# Substitutions in an antibody Fv against barrier-to-autointegration factor

Target, barrier-to-autointegration factor: MTTSQKHRDFVGEPMGDKPVRCLAGIGEVLGQKLECRGFDKAYMVLGQFLVLKKDEDLFREWLNDICGANAKQSQDCFECLREWCDAFL

Starting Fv (heavy chain H: and light chain L:, each numbered sequentially; target residues take no prefix): VH: QVQLVQSGAEVKKPGASVKVSCKASGYDFLYFLMHWVRQAPGQGLEWMGYIMFLNGKAKYNEKFKGKATMTSDTSASTAYMELSSLRSDDTAVYYCARSNIFTTLFKYWGQGTTVTVSS VL: DIVMTQSPSTLSASVGDRVTITCKASQSIIFFVAWYQQKPGKAPKLLISDADLLQSGVPSRFSGSGSGTEFTLTISSLQPDDFATYFCQQDYSRSPTFGQGTKLEIK

The two are predicted to dock like this:
């Protein structure tokens, strides 16, 4: 599995106020669905990731439920957040 | 595997009460809501409310406030719904169903509990 | 409450037919509609979420579409296993509501 440029860009710095679409696996369509549910910033998705104790199965199921992320998209987002957390938390 | 196992069928007289249980297994139930949905004979689905295991708080469909009481026992991984002052029009199948906190998508359902109210 | 109105209430069709069920919401729900199938004596089964997202294990002959206030469930080539009752449900609010159901019967 190779990481995308989007993944590398995200994990390379503090996320600050970045929009949710900056997360790996979260493009325009998934980003709009997350925004409609009130998750417009990457840090809000990080919050849910942390509430679920970084559990892969729980987080990926939630991401599928909230915005319809498929297996690839939810895997990419999970790995992006996990690596970011390893670097900065 | 996520499983929701409900208590068995109940036959009650008008004026009585009934308490239906829904035992959850195969997941960490603290991160989810447990909903109750009723279906009268030959009728559609009607959302009654939910309980959040984490804080024990319930939200009710206004139609069922005063009729239904939703509780939980975290140590038993079990949600309960009590129906009071039963009438014949409370005869229905009652389902429990799980959702996450942010959506009301019901991927997992209990098998249903038939409550029959007759004199 | 957001009212979900399904049509038709009953639909008679033959194996192999293409059938469409419509659900109208009393206000815009963007795309937050789910579709369920229910067979007699069984709990409902989630088929589609977010108007068009097919759930895992659901046959590809099922599809959904729509946005705003009008949504459709389509079965492209009806199979014997598809004779059941279908419900739409809004997932827009924390107080979900269901359509009244569409019974799909064999002609």
């Amino acid at each position: 599995m190779t990481t995308s440029q989007k993944h590398r860009d995200f994990v390379g710095e503090p996320m600050g106020d970045k929009p949710v679409r900056c997360l790996a696996g979260i493009g325009e369509v998934l980003g709009q669905k997350l925004e409609c549910r009130g998750f417009d910033k990457a840090y809000m998705v990080l919050g849910q990731f942390l509430v679920l104790k970084k559990d892969e199965d729980l987080f990926r199921e939630w991401l599928n439920d909230i915005c319809g992320a498929n297996a690839k998209q939810s895997q990419d987002c999970f790995e992006c957040l996990r690596e970011w957390c390893d670097a900065f938390l | 595997q996520v499983q929701l196992v409900q208590s068995g069928a109940e036959v009650k007289k008008p004026g009585a009460s009934v308490k239906v249980s829904c035992k959850a297994s195969g997941y960490d139930f603290l991160y989810f809501l447990m909903h109750w949905v009723r279906q009268a004979p030959g009728q559609g689905l009607e959302w009654m409310g939910y309980i959040m295991f984490l804080n024990g708080k319930a939200k009710y469909n206004e139609k069922f406030k005063g009729k239904a009481t939703m509780t939980s026992d975290t140590s038993a991984s079990t949600a309960y719904m009590e129906l009071s002052s039963l009438r014949s029009d409370d005869t229905a199948v009652y389902y429990c169903a799980r959702s996450n906190i942010f959506t009301t998508l019901f991927k997992y359902w209990g098998q249903g509990t038939t409550v029959t109210v007759s004199s | 409450d957001i009212v979900m109105t399904q049509s038709p209430s009953t639909l008679s069709a033959s194996v192999g037919d293409r059938v469409t069920i419509t659900c109208k919401a009393s206000q815009s729900i963007i795309f937050f509609v789910a579709w369920y199938q229910q067979k007699p004596g069984k709990a409902p089964k989630l088929l589609i979420s977010d108007a068009d997202l097919l759930q895992s294990g659901v046959p590809s002959r099922f599809s959904g579409s729509g946005s705003g206030t009008e949504f459709t469930l389509t079965i492209s080539s009806l199979q014997p296993d598809d004779f059941a009752t279908y419900f739409c449900q809004q997932d827009y609010s924390r107080s979900p509501t269901f359509g009244q159901g569409t019974k799909l019967e064999i002609k």

All structures and binding effects described here were predicted, and none were measured.

## Round 1: L:Phe32His and L:Asp50Asn

The modeled complex suggested that L:Phe32His with L:Asp50Asn loosened binding relative to the starting design, which remained the reference, the best design so far. L:Phe32 had rested against Cys36 and Arg37, while L:Asp50 formed salt bridges with Lys33 and Arg37. The variant could not be placed reliably, so lost charge pairing was only a possible cause.

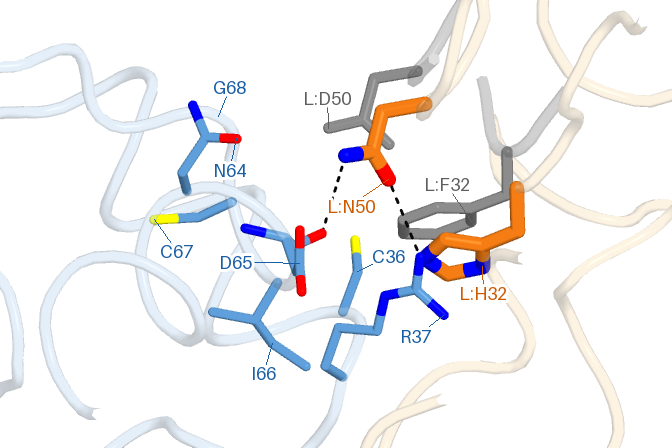
L:Asp50Asn and L:Phe32His near Cys36, Arg37 and Asp65, with old side chains in gray, new ones in orange and target residues in blue. These views use one predicted model apiece and draw its polar contacts as dashes; a bond that most other predictions lack is treated as absent in the text.

## Round 2: L:Leu53Asn

Per the model, binding after L:Leu53Asn moved neither clearly up nor down, and the reference was kept. Both side chains lay against Gly68, suggesting that this contact did not require a hydrophobic residue. Elsewhere, H:Tyr108 gained a hydrogen bond to Glu61, and L:Asp50 lost its salt bridge with Lys33.

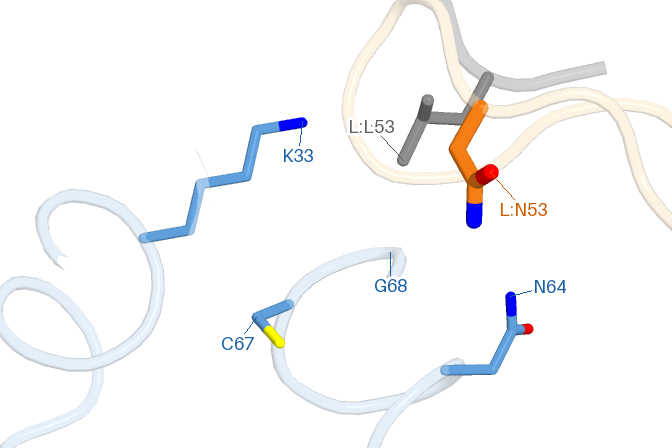
L:Leu53Asn with Lys33, Asn64, Cys67 and Gly68.

## Round 3: H:Ile101Lys, H:Phe102Thr and L:Ser93Thr

Together, H:Ile101Lys, H:Phe102Thr and L:Ser93Thr were expected to raise affinity, and all were carried into the reference. H:Phe102 had contacted Phe39, Gln48, Trp62 and Ile66. The smaller threonine kept Phe39 and hydrogen-bonded to Trp62, while H:Tyr31 also reached Lys53. The other substituted positions made no steady target contact before or after. A small polar group may have suited Trp62 better than a bulky ring, although this substitution was not tested alone.

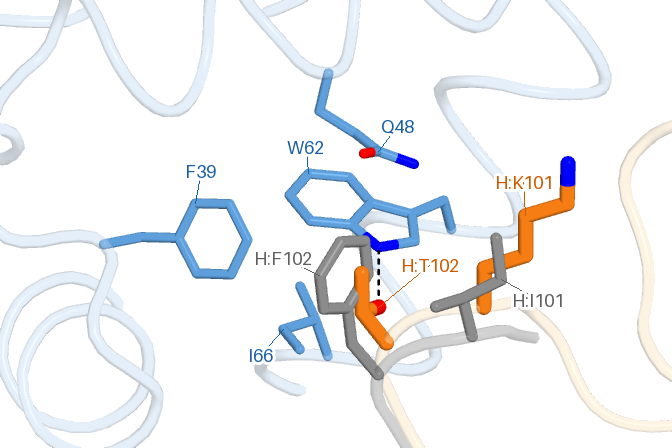
H:Phe102Thr and H:Ile101Lys with Phe39, Gln48, Trp62 and Ile66.

## Round 4: H:Leu105Asn and L:Asp50Trp

Predicted affinity following H:Leu105Asn and L:Asp50Trp turned out far lower, and both were dropped. H:Leu105 had only grazed Asp65, whereas L:Asp50 had paired with Arg37. No dependable binding arrangement emerged. A large, neutral indole cannot form that salt bridge, which plausibly contributed.

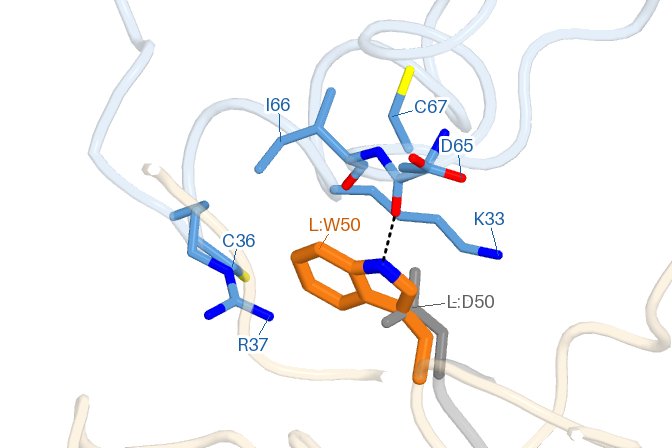
L:Asp50Trp with Lys33, Cys36, Arg37 and Asp65.

## Round 5: H:Tyr31Arg, H:Leu105Arg and L:Asp91Thr

With H:Tyr31Arg, H:Leu105Arg and L:Asp91Thr, recognition of the target was predicted to deteriorate sharply, so the reference stood. H:Tyr31 had covered Leu52, Lys53 and Leu58, H:Leu105 had brushed Asp65, and L:Asp91 had held Arg37 through a salt bridge and a backbone hydrogen bond. The new contacts were uncertain, but adding positive charge near Lys53 and removing negative charge near Arg37 could both have hurt.

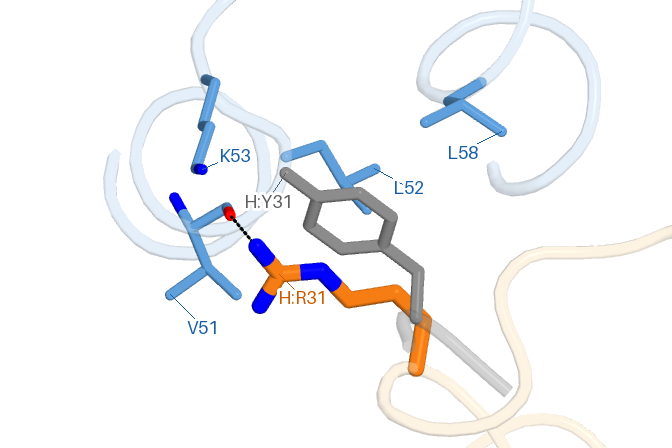
H:Tyr31Arg with Val51, Leu52, Lys53 and Leu58.

## Round 6: H:Asn100Gln and H:Thr104Asn

Modeling suggested that H:Asn100Gln with H:Thr104Asn tightened binding, and this variant became the reference. Glutamine preserved the asparagine's hydrogen bond to Asp65 and added packing against Trp62 and Asp65, perhaps through its extra methylene. Neither residue at H:104 engaged the target steadily.

Elsewhere, H:Asp28 paired with Lys53 and H:Phe32 reached Glu61, while H:Lys107 lost a salt bridge with Glu61 and L:Asp91 its backbone hydrogen bond to Arg37. The gain could not be assigned to either substitution alone.

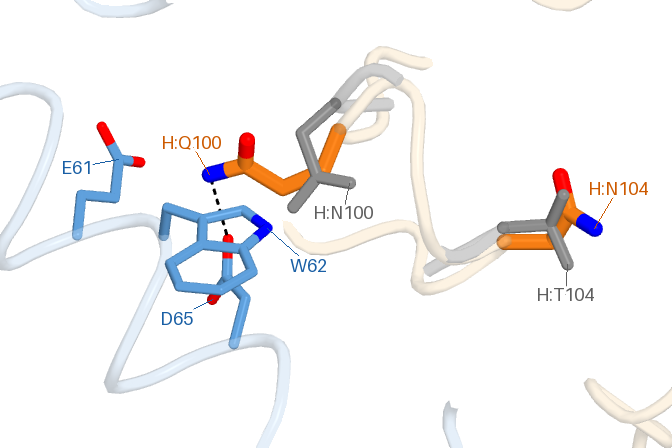
H:Asn100Gln and H:Thr104Asn with Glu61, Trp62 and Asp65.

## Round 7: H:Phe32Lys

H:Phe32Lys was expected to lower affinity greatly and was discarded. The phenyl ring had leaned on Leu58 and Glu61, and the lysine variant had no trustworthy placement. Although lysine might seem a natural partner for Glu61, this site apparently depended more on nonpolar packing.

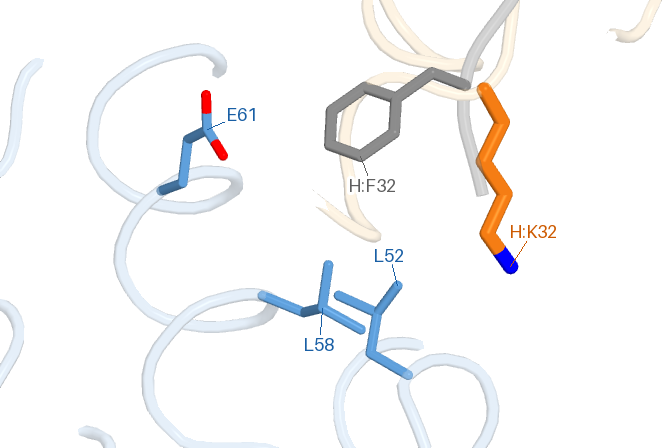
H:Phe32Lys, overlaid on the reference's pose, with Leu52, Leu58 and Glu61.

## Round 8: H:Phe32Leu and L:Asp50Gly

Per the model, binding after H:Phe32Leu and L:Asp50Gly moved downward, leaving the reference unchanged. Leucine retained Leu58 but not Glu61, and glycine gave up the salt bridges with Lys33 and Arg37. H:Gln100 left Asp65 to hydrogen-bond with Glu61 and the Leu58 backbone, H:Thr103 met Asp65, and H:Tyr31 lost Leu58. Either smaller side chain could have been responsible.

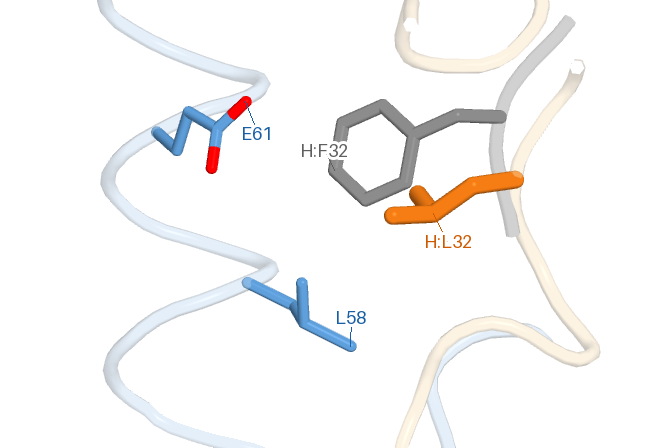
H:Phe32Leu with Leu58 and Glu61.

## Round 9: H:Arg98Gln

Computed affinity following H:Arg98Gln turned out much lower, so arginine was retained. It had formed a salt bridge with Glu61, whereas the shorter, neutral glutamine found no lasting partner. H:Phe32 also lost contact with Glu61. H:Lys107 picked up a salt bridge to that glutamate but apparently could not compensate, suggesting that the placement of the positive charge mattered.

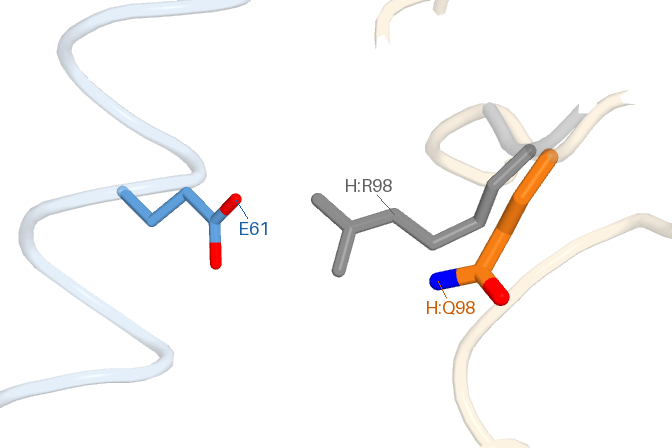
H:Arg98Gln with Glu61.

## Round 10: H:Gln100Arg, H:Thr103Ala and L:Phe31Trp

With H:Gln100Arg, H:Thr103Ala and L:Phe31Trp, recognition was predicted to worsen greatly, and none was kept. H:Gln100 had engaged Trp62 and Asp65, H:Thr103 had touched Arg37 and Ile66, and L:Phe31 had lain against Lys33 and Cys36. Resizing them all may have spoiled the fit, but the modeled complex was too uncertain to show how.

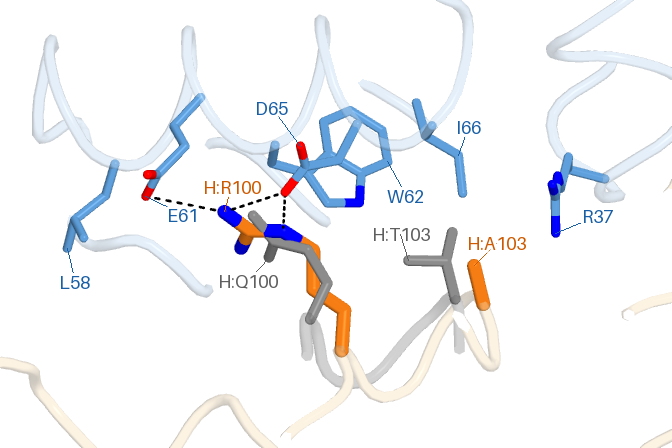
H:Gln100Arg and H:Thr103Ala with Arg37, Trp62, Asp65 and Ile66.

## Round 11: H:Lys57Glu and L:Phe32Leu

The modeled complex suggested that H:Lys57Glu with L:Phe32Leu tightened binding, and both entered the reference. Leucine kept the phenylalanine's contact with Arg37 but not Cys36, and L:Asp50 lost its salt bridge with Lys33. Position H:57 had no steady target contact with either charge. The contacts did not explain the gain.

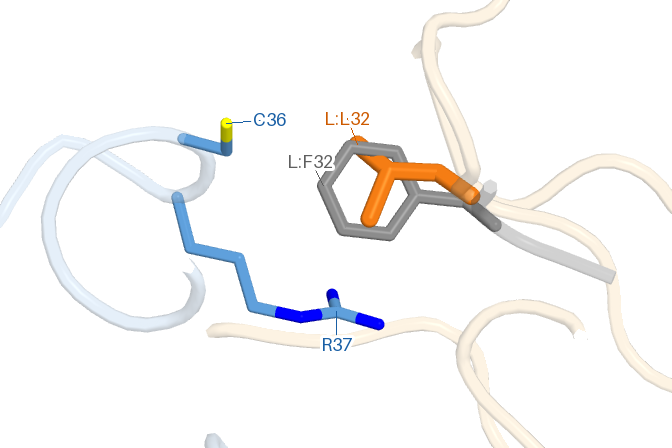
L:Phe32Leu with Cys36 and Arg37.

## Round 12: H:Phe32Tyr, H:Gln100Tyr and H:Thr102Arg

Per the model, binding after H:Phe32Tyr, H:Gln100Tyr and H:Thr102Arg fell steeply, and the reference held. H:Tyr100 preserved the glutamine's contacts with Trp62 and Asp65, and H:Arg102 kept Phe39 but lost the hydrogen bond to Trp62. H:Tyr32 left Leu58 and only skimmed Leu52, while H:Tyr31 exchanged Leu52, Lys53 and Leu58 for Val51. These losses probably outweighed the restored pairing of L:Asp50 with Lys33.

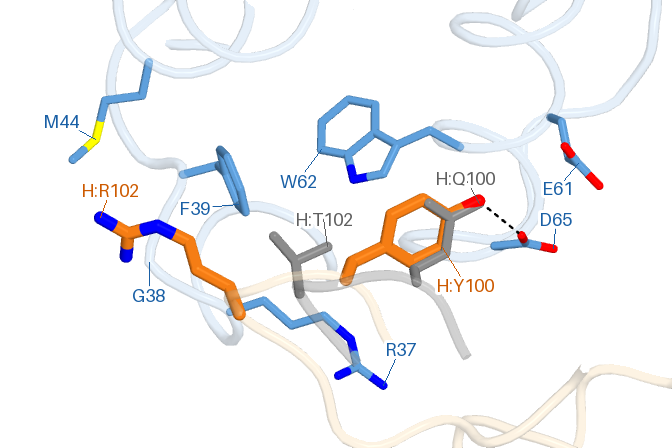
H:Gln100Tyr and H:Thr102Arg with Arg37, Phe39, Trp62 and Asp65.

## Round 13: H:Thr103Trp, L:Leu32Glu and L:Asp91Trp

H:Thr103Trp, L:Leu32Glu and L:Asp91Trp were together expected to reduce affinity severely and were set aside. Each original residue had contacted Arg37, L:Asp91 through a salt bridge, and H:Thr103 had also touched Ile66. The variant yielded no reliable complex. The tryptophans may have crowded Arg37 in a way the new glutamate could not offset.

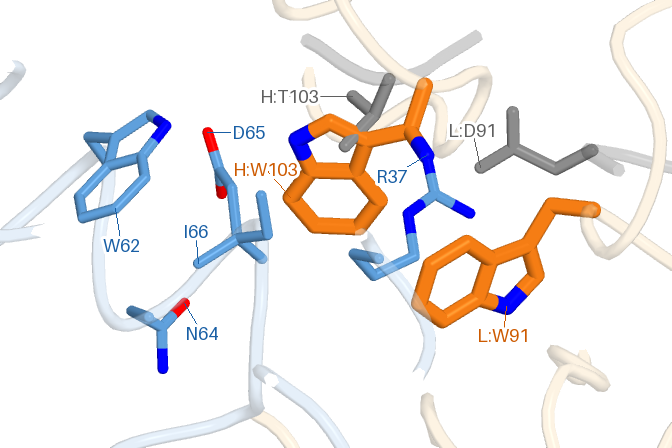
H:Thr103Trp and L:Asp91Trp with Arg37, Trp62, Asp65 and Ile66.

## Round 14: H:Tyr31Phe and L:Asp52Phe

Predicted affinity following H:Tyr31Phe and L:Asp52Phe turned out lower, and neither was adopted. Without its hydroxyl, the H:31 ring still covered Leu52, Lys53 and Leu58. At L:52, a salt bridge with Lys33 became simple packing, and L:Leu53 lost contact with that lysine. The missing charge was a plausible cause, though the hydroxyl could also have mattered.

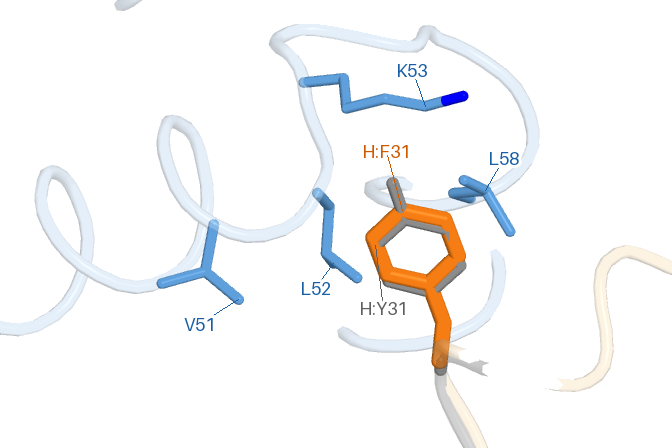
H:Tyr31Phe with Val51, Leu52, Lys53 and Leu58.

## Round 15: L:Phe31Ile

With L:Phe31Ile, recognition was predicted to improve, and the variant became the reference. Isoleucine maintained the ring's contacts with Lys33 and Cys36. L:Asp50 gained a backbone hydrogen bond to Lys33, and L:Leu53 reached Cys67. The more compact side chain may have let the neighboring loop settle closer to the target.

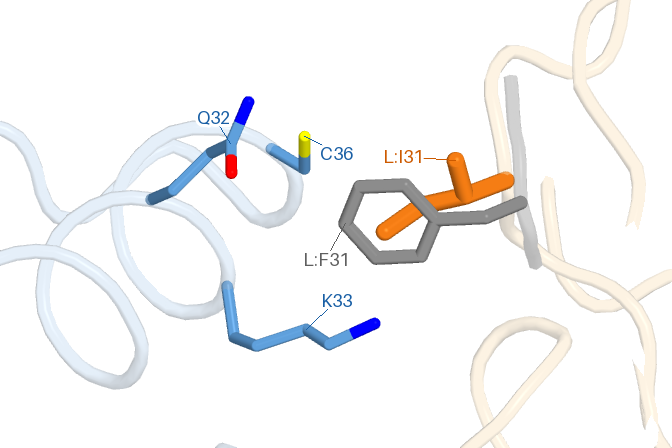
L:Phe31Ile with the target's Gln32, Lys33 and Cys36.

## The final design

The round 15 variant was the best overall, with predicted binding far stronger than at the start and a confidently modeled interface. It carried H:Lys57Glu, H:Asn100Gln, H:Ile101Lys, H:Phe102Thr, H:Thr104Asn, L:Phe31Ile, L:Phe32Leu and L:Ser93Thr.

Final sequence: VH: QVQLVQSGAEVKKPGASVKVSCKASGYDFLYFLMHWVRQAPGQGLEWMGYIMFLNGEAKYNEKFKGKATMTSDTSASTAYMELSSLRSDDTAVYYCARSQKTTNLFKYWGQGTTVTVSS VL: DIVMTQSPSTLSASVGDRVTITCKASQSIIILVAWYQQKPGKAPKLLISDADLLQSGVPSRFSGSGSGTEFTLTISSLQPDDFATYFCQQDYTRSPTFGQGTKLEIK

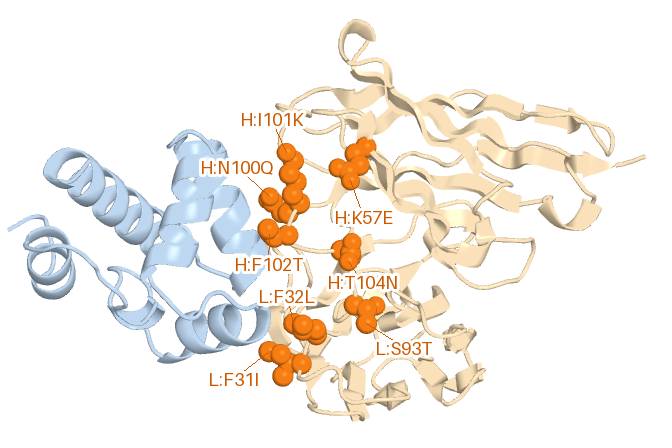
The final complex, with the target in pale blue, the binder in pale orange and side chains that differ from the start as orange spheres.

## What the predictions favored

On the light chain, the predictions favored acidic side chains facing the target's basic residues: L:Asp50 and L:Asp91 at Arg37, and L:Asp52 at Lys33. Every variant that removed one fared worse, although always alongside other substitutions. Beside them, the aliphatic L:Ile31 was preferred to phenylalanine, and L:Leu32 belonged to a favorable pair. Position L:53 accepted leucine or asparagine.

On the heavy chain, single substitutions gave the clearest support to H:Arg98, paired with Glu61, and to the nonpolar H:Phe32 against Leu58. The best design also kept the H:Tyr31 ring across Leu52, Lys53 and Leu58, and the positive H:Lys107 at Asp65. Modestly sized neutral residues completed the interface, with H:Gln100 hydrogen-bonding to Asp65, H:Thr102 hydrogen-bonding to Trp62 beside Phe39, and H:Thr103 resting on Arg37.

The predictions argued against neutralizing H:Arg98 or placing a positive charge at H:32. Less directly, combined substitutions cautioned against arginine at H:31, bulky side chains at H:100 and H:102, and tryptophans in place of the residues surrounding Arg37.